# Reshaping a minibinder's interface with ribosomal protein uS15

The target was small ribosomal subunit protein uS15.

Target sequence: MARMHSGARGKSRSTKPADPQKPSWLEYKGKEVELLIVKYAKEGNNASKIGIILRDKYGIPSVQQICEKSISEILIEKQLAPTIPEDLIALMTKAISVRKHLEENKHDETARRGLILTESKIGRLSKYYKKTGKIPADWKYDPDRAKVFLG

Starting binder sequence: PPLEFTEEDYELFEMMVQAYKDEDWELFDKALEKFLENNSEYLGDYEEGGEIYNFIYDMDELLDDADDDFDEEEIMEKLLELMKELEEKYNQ

The predicted pose of the binder on its target:
């Protein structure tokens, strides 16, 4: 029963690293943190409250460092974000359509100018909605993630 | 070829700053569109992490961070610094 790897691992602490995944405050992997975010979002918590819960209850100081994404980005990927105003969705949908077109038509300068204009409008409109509270203050347009959930 | 902004490009940015303050989005968009037409040969670098992408993003952030009653000359001075930095980075 026992046993037995046991002999290998118990006590060696001298100069050798015993375990390469050493920092105990980094016990959570990116997927585990994502699952926690999904859990609390389904319980009705917004991104700001989820961040506080993760920091206070789980000792996770920065979701960005562990997941390489913000809490809001993860909520958008999982389709748990608050309803985004229809005009912002329309601009993002247009931008994604133009990005897909440009993948196959990289020489289309008119489409590339249209993309830049549309994404500038997305930036201005999203900042207005953050200021008025219609979308979360930490919301960010991310074309790669928008392709996944709008496309 | 080296990226060098023209006198017209600087005038377009002055128009964009004033239009932003006036919330004249139609004028803002027209000025931005003209700037992009004038500089079309550089737009192939509009990818995430590219210098043109970063410039447009930084310009949008600069304008967003400005107070509602911002001083147009102060904002234009900061935008000119962004334009100069873009020229330097793009041209090496």

All structures and outcomes described here were predicted by computer, and none was checked in an experiment.

## The faces of binder helices 2 and 3

Swapping in E61Q was predicted to leave binding about as good as in the starting design, which served as the first reference. Neither glutamate nor glutamine kept a steady contact with the target from this position in helix 3, so the charge probably mattered little to the interface. E61 stayed.

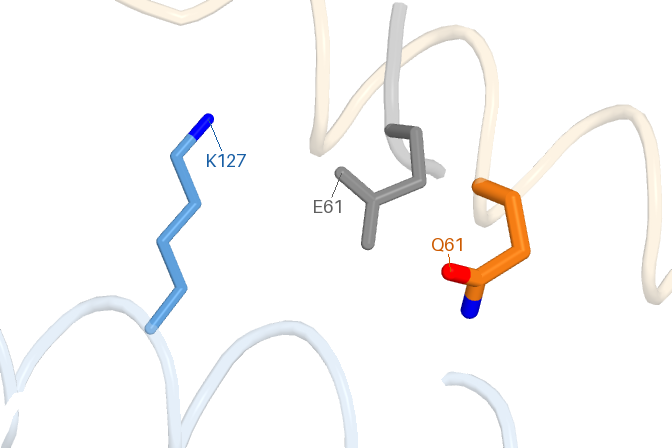
E61Q near target K127, with the old side chain in gray, the new one in orange and the target in blue. In every panel, a dashed line is a polar contact in that particular model; only those that persist from model to model count as bonds in the text.

What E37L produced was tighter predicted binding, and this design became the reference. Both side chains rested against target R113 from helix 2. An acid might seem the natural partner for arginine, but E37 had formed no salt bridge with it. Arginine also has a hydrocarbon stem beneath its charged tip, and leucine may have suited that nonpolar surface better.

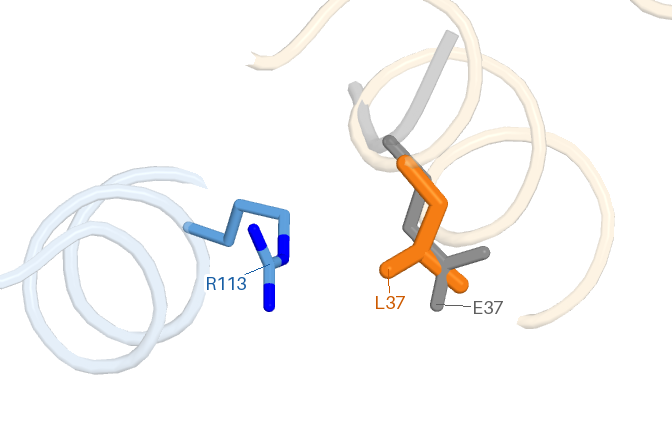
E37L beside target R113.

## The loop after helix 2 and its flanking helices

There was reason to expect that E47V made binding weaker. In the binder's loop, E47 had lain against target K106 and formed a salt bridge with it, whereas valine only grazed target R112. Binder Y46 gained packing and a backbone hydrogen bond with that arginine, apparently without making up the difference. Valine may have given up a contact without finding a useful place of its own, and it was not kept.

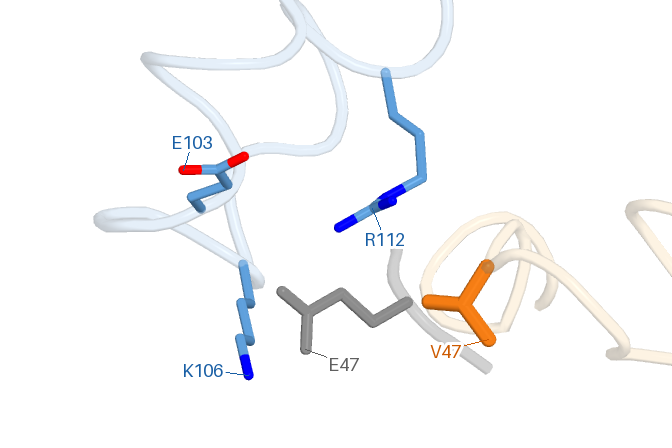
E47V with target E103, K106 and R112.

The next design examined Y20W+D60E+L63P. Predicted binding was greatly diminished, and the reference stood. In helix 1, tryptophan preserved the contact with target R124 but lost the tyrosine's hydrogen bond to target K127. In helix 3, proline gave up a backbone hydrogen bond to the same lysine. There were gains too: the longer E60 settled against target S120, and binder D64 formed a salt bridge with target K131.

Proline lacks the amide hydrogen that a helix relies on, so a strained helix 3 and a looser hold on target K127 were both plausible causes. With the substitutions made together, neither could be singled out.

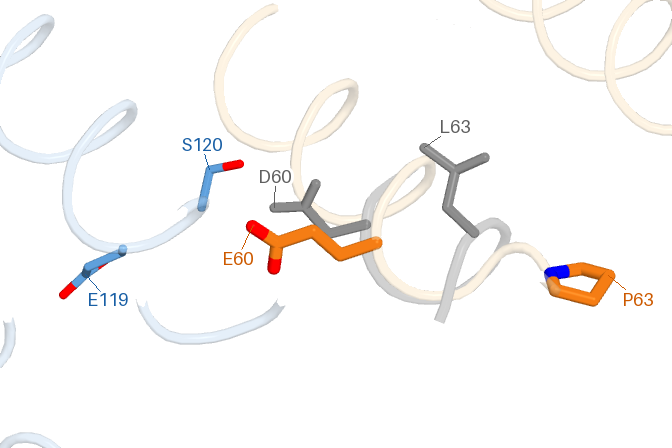
D60E+L63P with target E119 and S120.

The short version for F28Y+L37D+S40E: worse predicted binding, so none of these helix 2 substitutions was carried forward. Y28 lay against target R124 as phenylalanine had. D37 traded leucine's packing for a salt bridge with target R113, while E40 lost serine's hydrogen bond to that arginine and brought a negative charge close to target E109. Elsewhere, binder Y20 lost its hydrogen bond to target K127, and binder Y46 replaced L43 against target R112. Repulsion between the glutamates may have contributed, and the new salt bridge was not enough to rescue the combination.

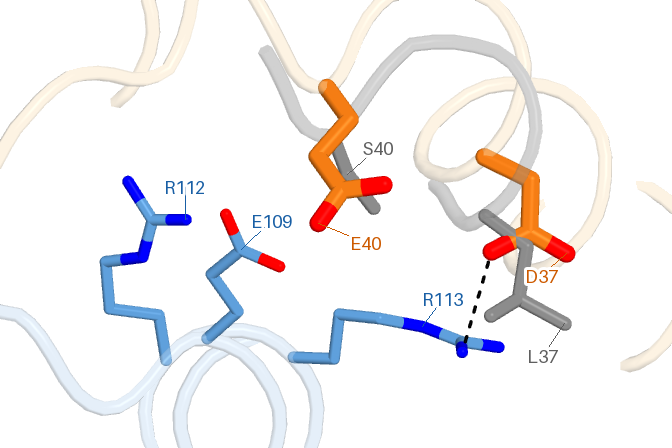
L37D+S40E with target E109, R112 and R113.

## The far end of helix 3

The D64N variant was compared with the reference, and its modelled binding was judged better. It became the new reference, carrying E37L with it. Asparagine kept both the packing and the backbone hydrogen bond that aspartate had made with target K127, so these contacts did not require a negative charge. Farther away, binder Y46 came to rest on target K106, and binder L43 left target R112. The contacts offered no clear explanation for the gain.

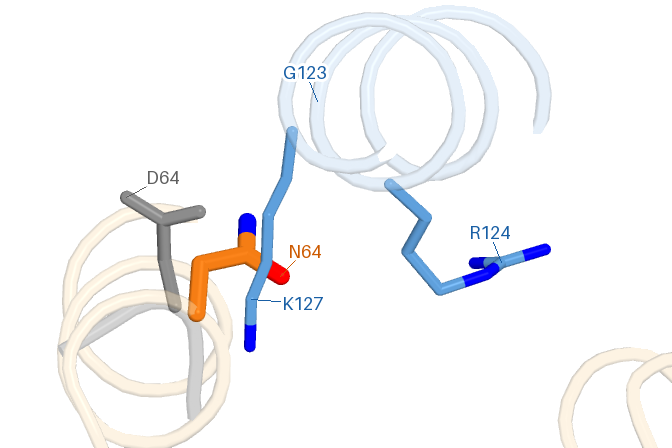
D64N with target G123, R124 and K127.

## Around target R99, K106 and R112

Swapping in L43Y left a design predicted to bind more weakly. Leucine, at the end of helix 2, had leaned on target R113. The larger tyrosine instead touched target H107, D108, E109 and R112 and hydrogen-bonded to the backbone of target K106 and D108. Binder Y46 and E47 also picked up contacts.

However, hydrogen bonds disappeared between binder S40 and target R113, the binder's G44 backbone and target R112, and binder D45 and target H107. Accommodating the ring seemed to cost more among its neighbours than its own contacts repaid. L43 stayed.

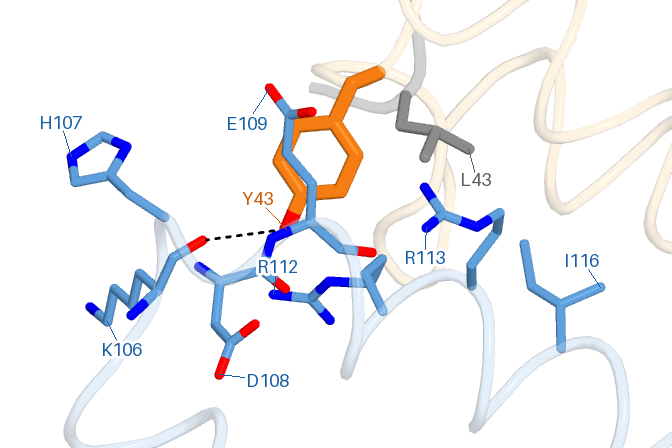
L43Y with target K106 through E109, R112, R113 and I116.

What E47P produced was essentially unaltered predicted binding, and the reference did not change. Proline lost the salt bridge to target K106 and only brushed that lysine, while binder Y46 gained a contact with target R99. Valine had lost the same bridge and fared worse, so that loss alone could not explain both results. Perhaps proline's restricted backbone suited this loop well enough to compensate.

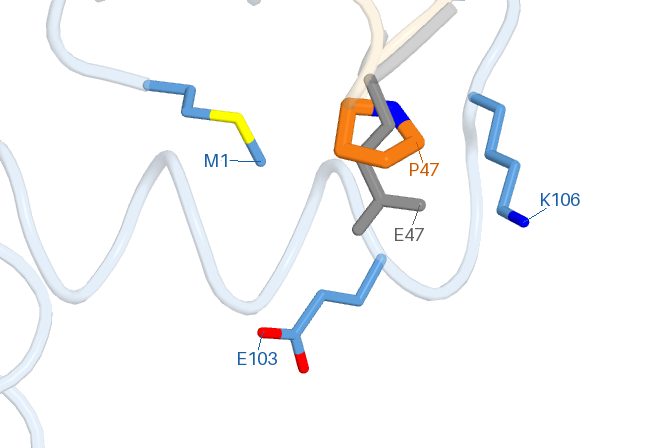
E47P with target M1, E103 and K106.

There was reason to expect that Y46S+E47I+Y57M made binding stronger, and all three substitutions entered the reference. Binder Y46 had touched target L102, E103 and K106, with hydrogen bonds to target R99 and the K106 backbone. The small serine gave these up and bonded to target R112 through its backbone. I47 exchanged the salt bridge with target K106 for a seat against target R99, L102 and L115. In helix 3, M57 lightly touched target I116 and E119, where tyrosine had made no lasting contact, and binder L43 returned to target R112.

One reading was that shrinking residue 46 let isoleucine reach the target's nonpolar leucines, which valine had not reached while Y46 was present. None of the three substitutions was tried alone, however, so the credit belonged to the set.

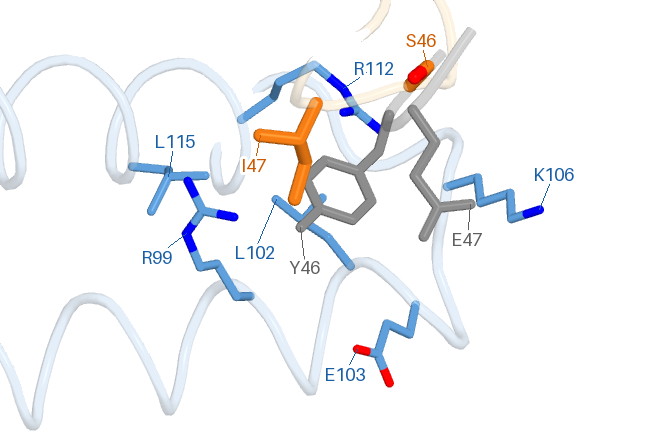
Y46S+E47I with target R99, L102, E103, K106, R112 and L115.

## Around target R124, K127 and K131

D29W was examined next, and it diminished predicted binding. Aspartate in helix 2 had formed a salt bridge with target R124. Tryptophan lay across target K121 and R124 instead, and binder F28 lost its own contact with that arginine, although binder D45 gained one with target H107. The bulky ring probably made a poor exchange for a charge pair and a neighbour's packing. D29 was retained.

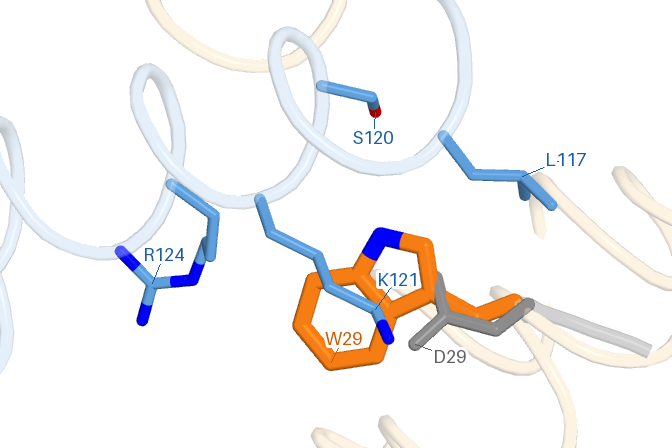
D29W with target L117, S120, K121 and R124.

For Y20F+M57F+D68F, the short version was far worse predicted binding, and the reference stood. F20 still met target R124 but had no hydroxyl to bond with target K127. F57 lost methionine's light contacts, F68 rested on target K131 without aspartate's salt bridge, and binder L43 slipped off target R112. Taking polar partners away from both lysines was a plausible cause. Both designs that replaced Y20 lost its hydrogen bond and fell sharply, which suggested a role for the hydroxyl, though each carried other substitutions.

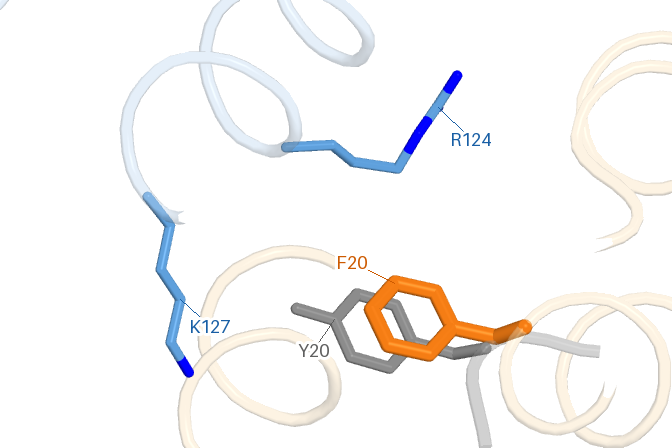
Y20F with target R124 and K127.

The A66L variant was set against the reference, and its computed binding was judged equivalent. In the loop after helix 3, alanine's faint contact with target K127 became a backbone hydrogen bond. That bond did not involve the leucine side chain, whose extra nonpolar surface apparently found no partner. A66 stayed.

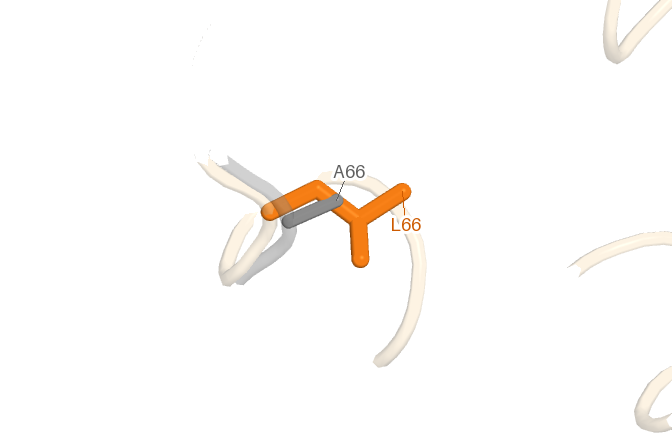
A66L, with no target residue near enough to be drawn.

## From target L117 back to H107

Swapping in L32Y was predicted to weaken binding. Leucine in helix 2 had sat against target L117, and tyrosine extended that contact to target I116 and S120. Binder L43 and A66 gained contacts as well. Meanwhile, binder Y53 in helix 3 lost its place on target I116 and its hydrogen bonds to target R99 and E119. As with L43Y, a larger ring appeared to disturb a well-placed neighbour, and the leucine was kept.

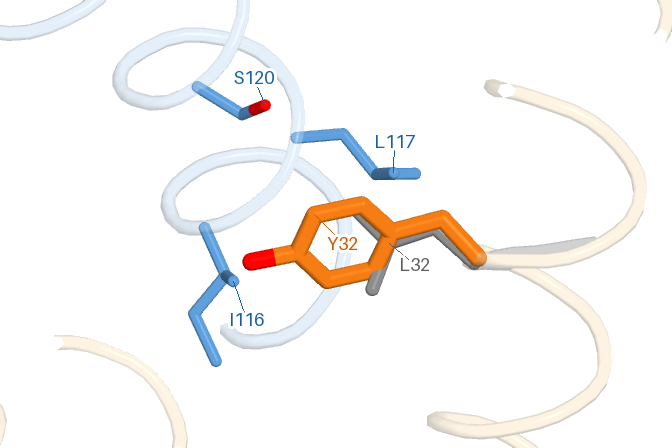
L32Y with target I116, L117 and S120.

What L37V produced was about the same predicted binding, so L37 remained. Valine rested against target R113 as leucine did. Together with the earlier gain from replacing glutamate, this suggested that nonpolar character mattered more at this helix 2 position than exact side-chain length.

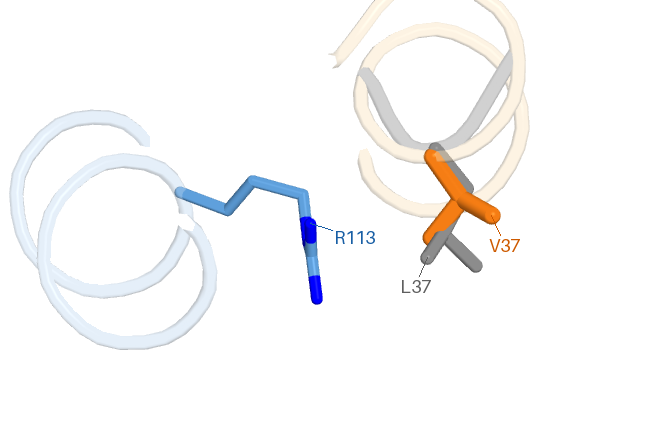
L37V beside target R113.

There was reason to expect that D45E made binding neither stronger nor weaker. The loop's backbone hydrogen bond to target R112 survived, and the longer glutamate also touched target H107 and hydrogen-bonded to it. Such a bond may bring little net benefit when it competes with water and restrains a flexible side chain. The substitution was not adopted.

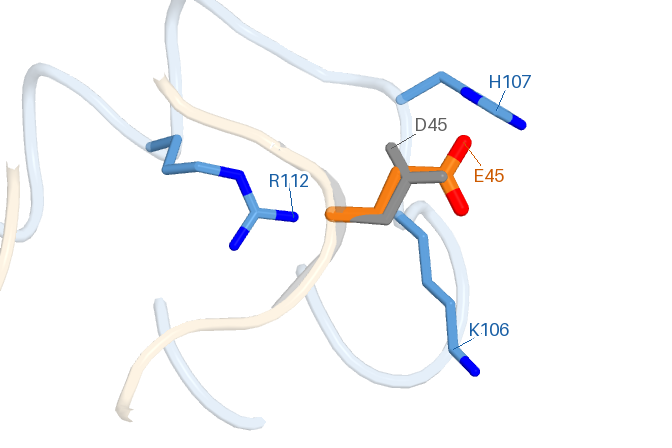
D45E with target K106, H107 and R112.

## The interface as a whole

The best design carried E37L+Y46S+E47I+Y57M+D64N. It was predicted to bind far better than the starting design, and its interface was modelled with confidence.

Final binder sequence: PPLEFTEEDYELFEMMVQAYKDEDWELFDKALEKFLLNNSEYLGDSIEGGEIYNFIMDMDELLNDADDDFDEEEIMEKLLELMKELEEKYNQ

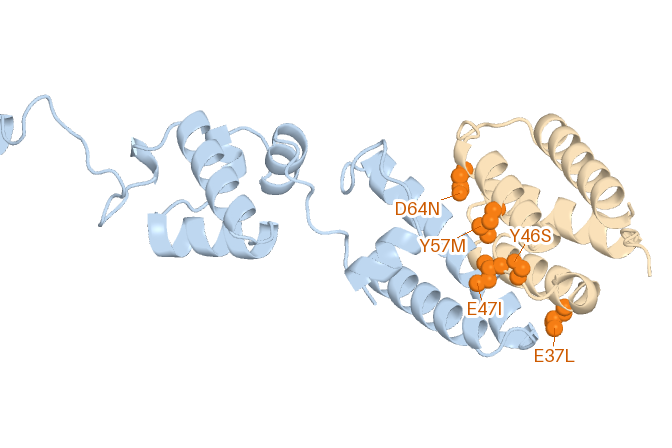
The final complex, with the target in pale blue, the binder in pale orange and the side chains that differ from the start as orange spheres.

In the middle of the interface, the predictions favored aliphatic side chains of moderate size: binder L32, L36, L37 and I56 covered target R113, I116 and L117, with valine an equal option at 37. Hydroxyls added hydrogen bonds, from binder S40 to target R113 and from binder Y53 to target R99 and E119. The favored loop combined a small residue at 46 with isoleucine at 47 against target L102 and L115, a pairing tested only alongside M57. Its backbone at positions 44 to 46 held target R112, and binder E48 paired with target R99.

At the other end, the predictions favored aromatic binder residues Y20, W25 and F28 around target R124, and acids at binder 29 and 68 for salt bridges to target R124 and K131. Binder D60 hydrogen-bonded to target S120, while the binder's Y20 hydroxyl and neutral N64 met target K127.

The predictions argued against bulky rings at binder 29, 32 and 43, where new contacts came with losses among other residues. Less directly, because these substitutions came in groups, they also discouraged a proline within helix 3, an acid beside target E109, and removing the polar partners of target K127 and K131.